# Fitting a Nanobody to an Acidic Patch on Cytochrome C2

This site on cytochrome C2 from Pseudomonadota mixes acidic side chains with small nonpolar patches, spread over helices and loops. Carboxylates are costly to pull out of water, so a binder must cover the nonpolar spots while giving the charges new partners or leaving them solvated.

Target sequence: MQQEIKRYESNARMTRAVQFGDLVFIGGQTSDDEAADIRTQTAQVLSKVDKYLQMVGIDSTRILSAQVWLADIAADYDAMNEVWDEWVPEGHTPARATVQATLASPALRVEIAVVAAK

Starting nanobody: EVQLVESGGGLVQPGGSLRLSCAASGFTFRELRVIGWVRRAPGKGEELVARFGRFFGRTSYADSVKGRFTISADISKNTAYLQMNSLRVEDTAVYYCAKLIGFGMLTLSAVAYWGQGTLVTVSS

Predicted starting complex, target first:
């Protein structure tokens, strides 16, 4: 009777992608290259989002919502958006929020989490 | 009329090189976000082999061609290119220039517009 929950890339603390019915939750993604500038970090984060969408069998046209956290929104908003605007599919933009927050490491400049539909 | 027209295909020996061109008419590359190259081998499905993001020049390649193919564009000339080096028999296909709806799209569902296609034959 309960819908199955599928978990992709779990460790003891968290799971990177969780599917429940038609909903897919991709946890906050950050860059592995913390020395990189905001454009490179954003591109790497979005590539990780693409990877987890592909793992579930969908693409970025299926994203319903996106949460963007920037370490320094005044400095990085425009540059993050340059990468985002090239990446996001025309005609399939998600409900997006962009806010400033202290991220888990001082070198991290951007973190993005999404919810998508299968 | 909006068109993408490919050229530069032909017959080449394994290990050889070709450079494909894609010219836009009826619109400019400044109106595009992402350009790609798709290939279709006889009797096989289509494969997105290369992508170029116009705004800051990002490129991405299919594993099957990485290190051998290079996509580029001259925005002022409304032309995109695919440099194909170290060609293999498996690269034999019709190659299409394509407008893609976004850089994050890794499948053929990204293709908004297809060009006419140009045949590349790699013959041993």
């Amino acid at each position: 009777m309960q819908q199955e929950i599928k978990r992709y890339e779990s460790n003891a603390r968290m799971t990177r992608a969780v599917q429940f019915g038609d909903l897919v939750f991709i946890g906050g993604q950050t860059s592995d290259d913390e020395a990189a500038d905001i454009r490179t970090q954003t591109a790497q984060v979005l590539s990780k989002v693409d990877k987890y969408l592909q793992m579930v069998g969908i693409d970025s046209t299926r994203i319903l919502s996106a949460q963007v956290w920037l370490a320094d929104i005044a400095a990085d908003y425009d540059a993050m958006n340059e990468v985002w605007d090239e990446w996001v599919p025309e005609g399939h933009t998600p409900a997006r929020a962009t806010v400033q927050a202290t991220l888990a490491s001082p070198a991290l400049r951007v973190e993005i989490a999404v919810v998508a539909a299968k | 009329e909006v068109q993408l027209v490919e050229s530069g295909g032909g017959l080449v020996q394994p290990g050889g090189s070709l450079r494909l061109s894609c010219a836009a008419s009826g619109f400019t590359f400044r109106e595009l976000r992402v350009i790609g190259w798709v290939r279709r081998a006889p009797g096989k499905g289509e494969e997105l082999v290369a992508r170029f993001g116009r705004f800051f020049g990002r490129t991405s390649y299919a594993d099957s061609v990485k290190g051998r193919f290079t996509i580029s564009a001259d925005i002022s000339k409304n032309t995109a290119y695919l440099q194909m080096n170290s060609l293999r028999v498996e690269d034999t296909a019709v190659y299409y220039c394509a407008k893609l709806i976004g850089f994050g799209m890794l499948t053929l569902s990204a293709v908004a517009y297809w060009g006419q296609g140009t045949l590349v034959t790699v013959s041993s």

All structures and binding effects here come from computation, not measurement. Numbering is sequential along each chain and follows no antibody scheme. Each round makes replacements in the reference, the best nanobody so far, and is judged against it.

## Round 1

Problem: In the binder's CDR2, G53 grazes target E86 and F56 rests on target V83. In CDR3, I101 contacts target P89, while I101 and G104 form main-chain hydrogen bonds with target E90 and W87, respectively. Does G53R/F56R/I101K/G104Y leave binding unchanged?

Solution: No, predicted binding goes down, and the start remains the reference. No reliable binding geometry emerges. Added positive charge is apparently not enough, even on an acidic surface.

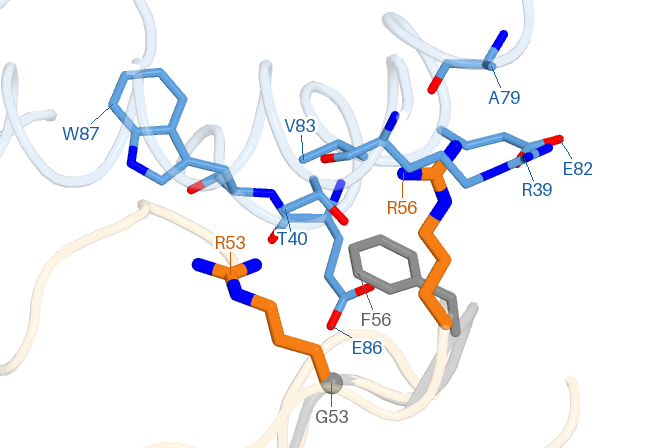
F56R and G53R are overlaid on the reference pose near target V83, E86 and W87, with old side chains gray, new ones orange and target residues blue. Here and below, any dashes link polar atoms that lie close in one sampled model; a bond that most other predictions lack is treated as absent in the text.

## Round 2

Problem: Binder G53, F55 and F103 gather around target E86, with F103 also bonding to its backbone, and binder L106 leans on target Q54. Would G53N/F55H/F103E/L106W hurt how this binder sticks?

Solution: Yes, it is predicted to hurt, and the variant cannot be placed with confidence. Binder E103 may repel target E86, but four simultaneous replacements obscure the cause.

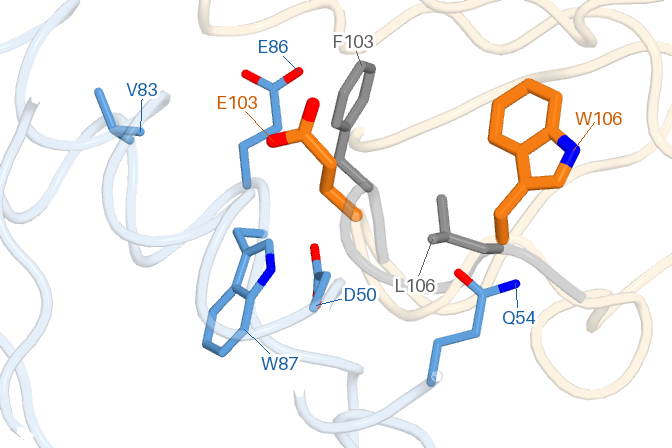
F103E and L106W are overlaid on the reference pose near target Q54, E86 and W87.

## Round 3

Problem: Binder V34 brushes target E86, which binder F55 and F103 contact more fully. Binder G104 bonds to the backbone of target W87. Describe the change in predicted affinity resulting from V34A/F55H/F103L/G104A.

Solution: Predicted affinity falls, with no dependable pose. Even these mild replacements may thin the packing around target E86 or crowd the glycine's position.

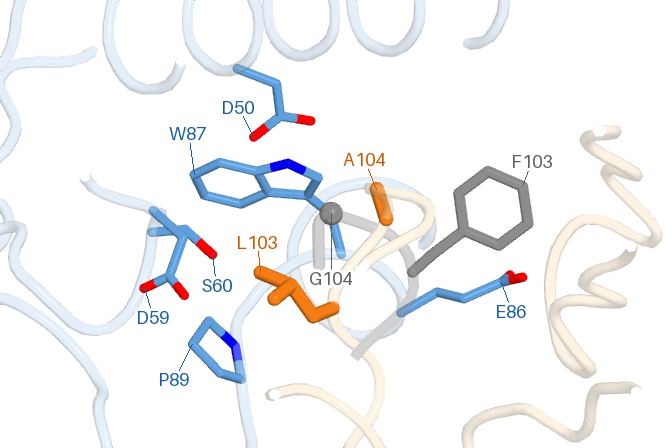
F103L and G104A are overlaid on the reference pose beside target S60, E86 and W87.

## Round 4

Problem: Binder G104 meets target W87 through a hydrogen bond between their backbones. Does G104M alone leave binding unchanged?

Solution: No, computed binding goes down, and the new contacts are uncertain. Glycine probably allows a close approach, or a backbone bend, that methionine cannot match.

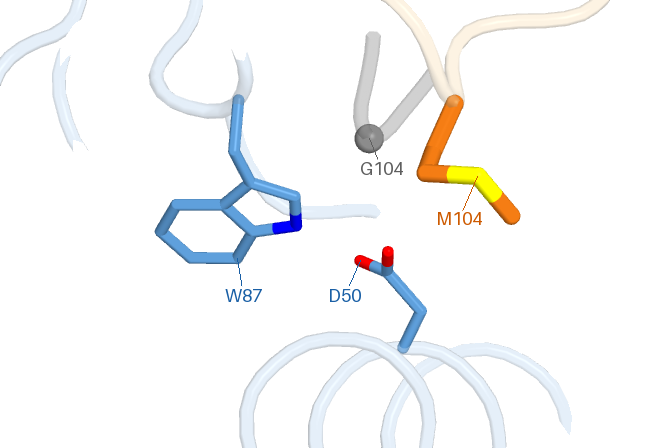
G104M is shown with target D50 and W87.

## Round 5

Problem: Binder G53 makes only glancing contact with target E86. Would G53N hurt the binder's hold?

Solution: Yes, it is expected to hurt, so the start is still the reference. No trustworthy pose shows why, but a residue with little contact may matter by leaving room or letting its loop turn.

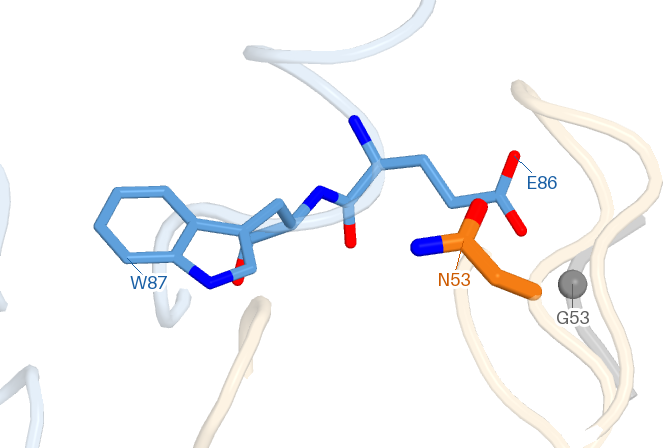
G53N is overlaid on the reference pose next to target E86 and W87.

## Round 6

Problem: Binder M105, in CDR3, lies against target D59, T61 and P89. How does predicted affinity change with M105Y?

Solution: Predicted affinity rises, and M105Y enters the reference. The tyrosine lies against target D50, Q54, I58 and D59, and its backbone hydrogen-bonds to target D50 and S60. Binder T107 also gains packing and hydrogen bonds with target D59. The benefit may come as much from reseating the loop as from the ring itself.

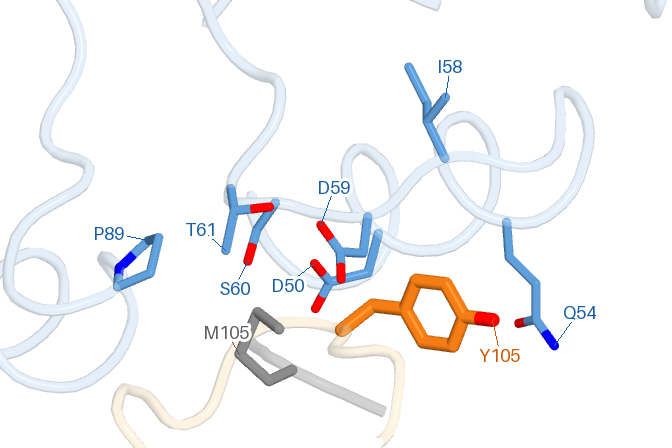
M105Y is shown among target D50, Q54, I58, D59 and S60.

## Round 7

Problem: Binder F103 contacts target E86 and bonds to its backbone, while binder T107 hydrogen-bonds to target D59. Does F103H/T107K leave binding unchanged?

Solution: No, predicted binding drops sharply, leaving no credible pose. Lysine complements aspartate in charge, but may be too long to reproduce threonine's close bonds. Histidine may also pack less well than phenylalanine.

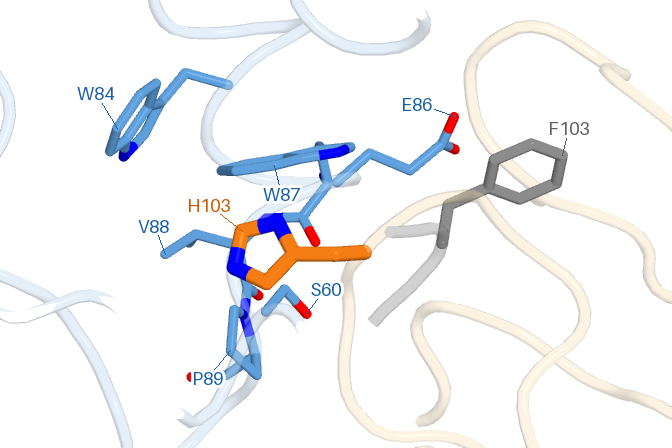
F103H is overlaid on the reference pose near target E86, W87 and P89.

## Round 8

Problem: Binder F55 rests on target E86 and bonds to it through its own backbone. Binder R58 only skims target A43, S47 and E86. Would F55I/R58N hurt binding?

Solution: No, it is actually predicted to help, and both replacements carry forward. Binder I55 keeps the bond and contacts target D85 and E86, while binder N58 remains peripheral. The backbones of binder F56 and G57 gain bonds to target E86, though F56 leaves target E82. CDR2 seems to cradle the carboxylate better, but neither replacement is tested alone.

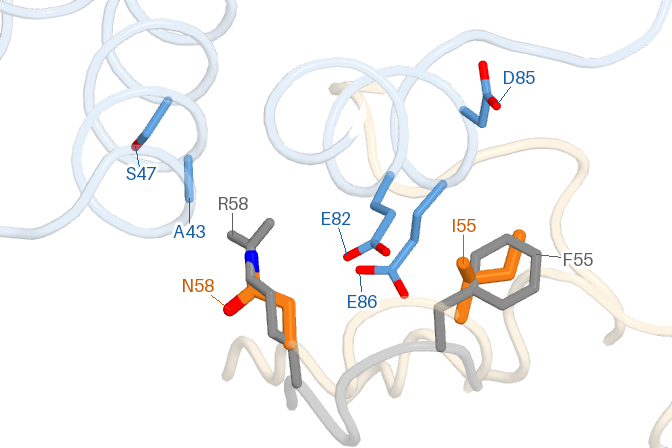
F55I and R58N are shown with target A43, S47, D85 and E86.

## Round 9

Problem: Binder F52 has no lasting target contact, and N58 grazes target A43 and E86. Binder F56 covers target R39 and V83, its backbone bonding to target E86. Binder Y105 engages target D50, Q54 and I58 through S60. Describe the effect of F52I/F56S/N58R/Y105I on predicted affinity.

Solution: Predicted affinity rises, and all four join the reference. Binder S56 bonds to target E86 through both hydroxyl and backbone. The restored R58 contacts target A43 and bonds to target S47, I105 settles on target T61 and P89, and I52 stays off the interface.

Elsewhere, binder V34, F103 and G104 gain contacts with target E86, W87 and S60, respectively, while binder R33 and I55 lose some. Serine's extra bond is a plausible contributor, but the credit belongs to the set.

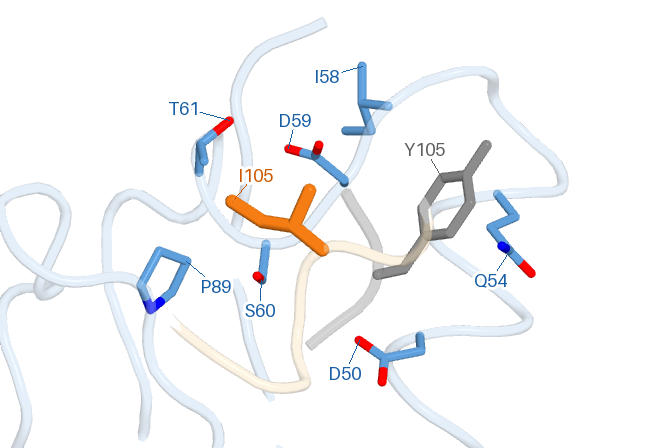
Y105I is shown with target D50, D59, T61 and P89.

## Round 10

Problem: In the binder's CDR1, R30 brushes target E90 and R33 rests on target D85. Binder G53 grazes target E86, and I101 covers target P89 and E90, pairing with the latter's backbone. Does R30Y/R33K/G53V/I101P leave binding unchanged?

Solution: No, modelled binding falls steeply, without a reliable pose. Proline has no amide hydrogen to donate and could disrupt the backbone pairing, while valine may crowd the CDR2 turn.

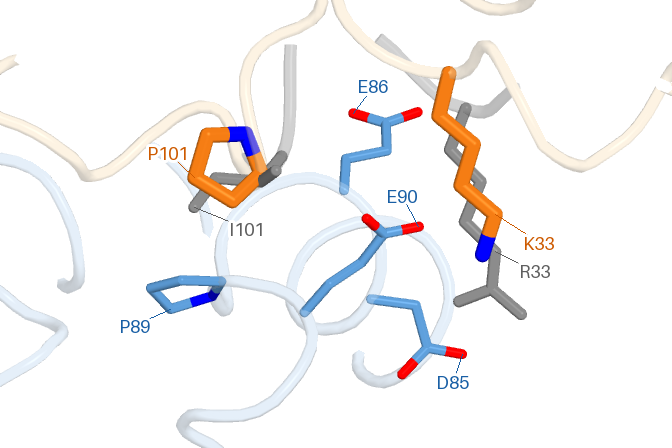
I101P and R33K are shown with target D85, E86, P89 and E90.

## Round 11

Problem: Binder E31 skims target E90, and R58 engages target A43 and S47. Binder I101 pairs with the backbone of target E90, and G104 with those of target S60 and W87. Would E31R/R58A/I101T/G104K hurt binding?

Solution: Yes, it is predicted to hurt badly, and no convincing complex forms. Given round 4, losing G104 is a reasonable suspect, though the other replacements may contribute.

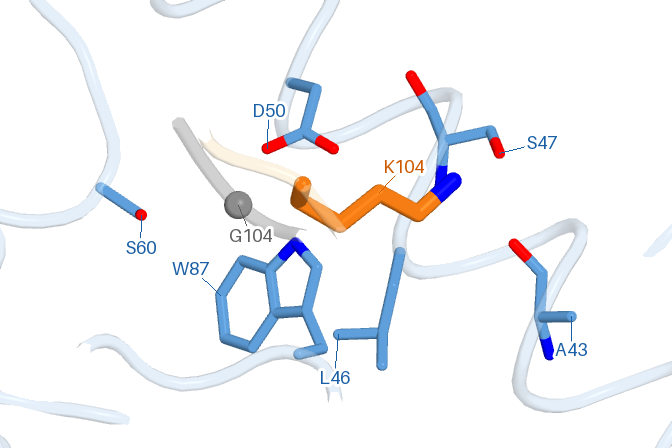
G104K is overlaid on the reference pose among target S47, D50, S60 and W87.

## Round 12

Problem: Binder G53 still makes scant contact with target E86. Describe the change in predicted affinity resulting from G53H.

Solution: Predicted affinity falls a long way, and the pose is unresolved. Together with G53N, this suggests that the position needs glycine's small size or flexibility.

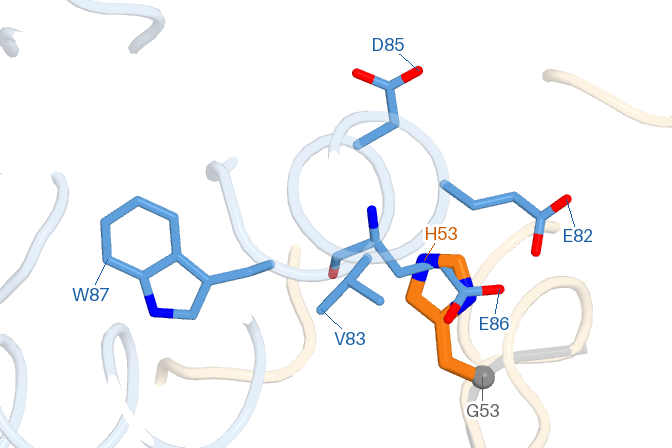
G53H is overlaid on the reference pose near target D85, E86 and W87.

## Round 13

Problem: Binder F103 lies across target E86 and W87 and bonds to the E86 backbone. Does F103R leave binding unchanged?

Solution: No, predicted binding goes down. Arginine keeps the backbone bond but loses the packing. Binder G104 loses its bond to target W87 and one to target S60, while binder R58 shifts from target S47 to R39 and T40. The ring probably steadies CDR3 in a way that a flexible, charged chain cannot.

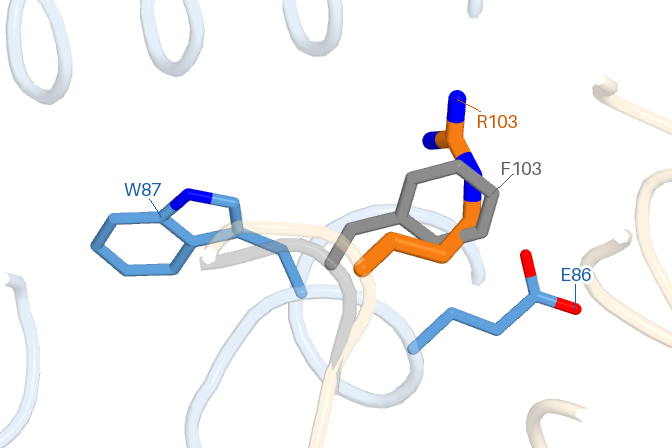
F103R is shown beside target E86 and W87.

## Round 14

Problem: Binder F103 covers target E86 and W87, and neighbouring G104 bonds to target S60 and W87. Would F103Y/G104R hurt how the binder sticks?

Solution: Yes, a large loss is predicted, with no dependable geometry. Tyrosine preserves the ring, so arginine's bulk is the likelier cause, although the added hydroxyl cannot be cleared of blame.

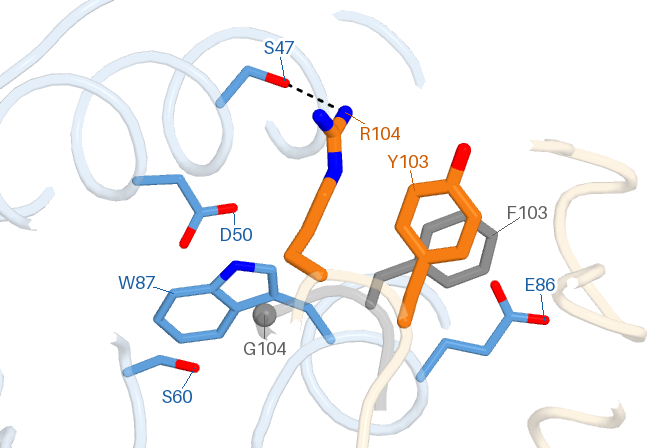
G104R and F103Y are shown with target D50, S60, E86 and W87.

## Round 15

Problem: Binder E31 lightly touches target E90, and binder R33 leans on target D85. What happens to predicted affinity with E31H/R33H?

Solution: Predicted affinity falls. Binder H31 makes no steady contact, while H33 touches target D85 and E86 and bonds to the D85 backbone. However, binder F103 loses its packing and G104 loses a bond to target S60. The gain in CDR1 appears to be outweighed in CDR3.

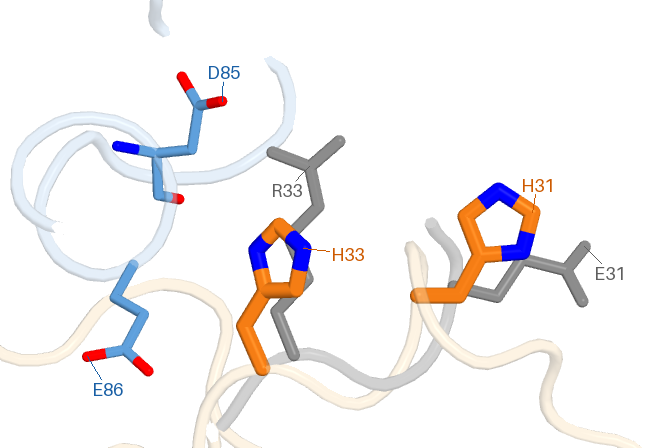
R33H and E31H are shown with target D85 and E86.

## Round 16

Problem: In the reference, unchanged since round 9, binder L106 hardly reaches target Q54. Does L106P leave binding unchanged?

Solution: No, predicted binding goes up, and L106P is kept. The proline only grazes target D59, but neighbouring binder I105 now packs against that residue. Proline may restrict CDR3 to a shape that suits the site.

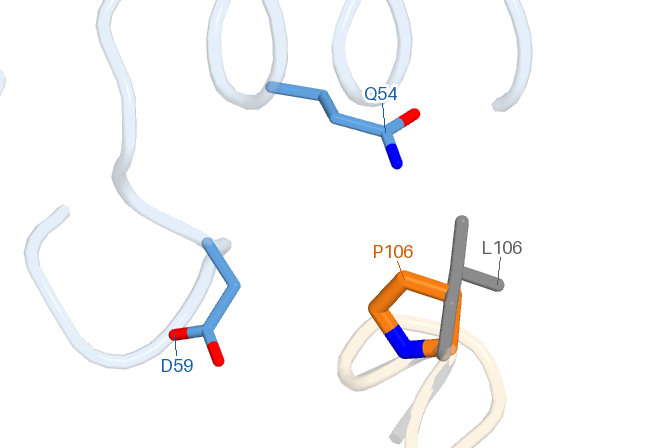
L106P is shown near target Q54 and D59.

## Round 17

Problem: Binder G104 bonds to target S60 and W87, and binder I105 sits on target D59, T61 and P89. Would G104D/I105R hurt binding?

Solution: Yes, it is predicted to hurt severely, and the reference stands. No reliable pose emerges. Aspartate may crowd the backbone and repel target D50, while arginine may sacrifice compact nonpolar packing.

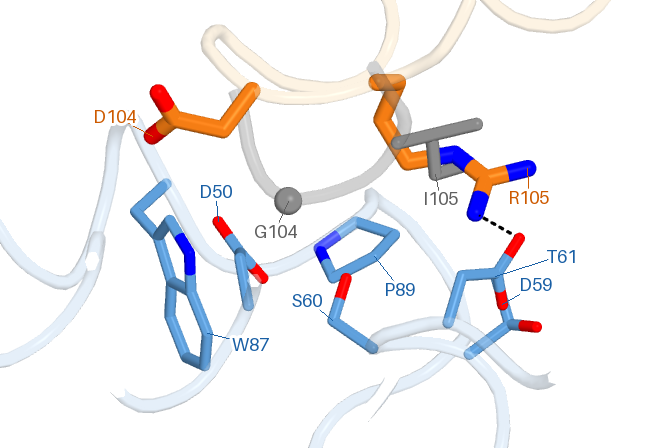
I105R and G104D are shown among target D50, D59, S60, W87 and P89.

## What the target wants

The best design comes from round 16. It carries F52I/F55I/F56S/M105I/L106P and is predicted to bind far better than the start, with a confidently modelled interface.

Final nanobody: EVQLVESGGGLVQPGGSLRLSCAASGFTFRELRVIGWVRRAPGKGEELVARIGRISGRTSYADSVKGRFTISADISKNTAYLQMNSLRVEDTAVYYCAKLIGFGIPTLSAVAYWGQGTLVTVSS

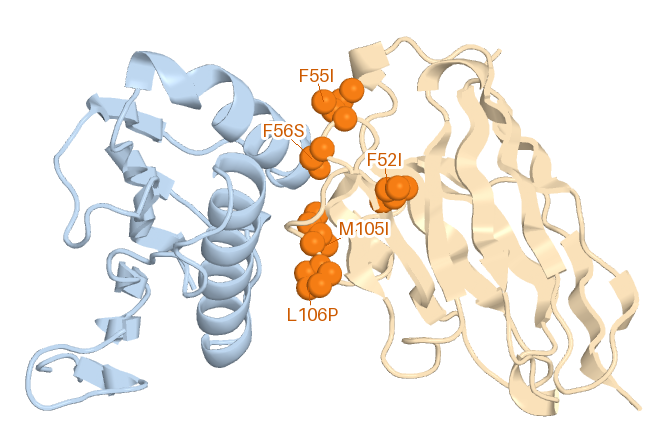
The whole final complex shows the target in pale blue, the binder in pale orange and side chains that differ from the start as orange spheres.

The predictions favor a CDR3 that lays its backbone against the target's, with binder I101 pairing to target E90, F103 to target E86, and G104 to target S60 and W87. Nonpolar side chains at binder positions 101, 103 and 105 pack around these bonds, and proline at 106 probably holds the loop's shape.

They also favor surrounding target E86 with hydrogen bonds, from the backbone of binder residues 54 through 56 and a serine hydroxyl at 56. Positive charges suit specific places: binder R33 and K99 form salt bridges with target D85 and E90, and binder R58 bonds to target S47.

The predictions argue against replacing binder G53 or G104, trading the F103 ring for a charge, or adding basic residues merely because the target is acidic.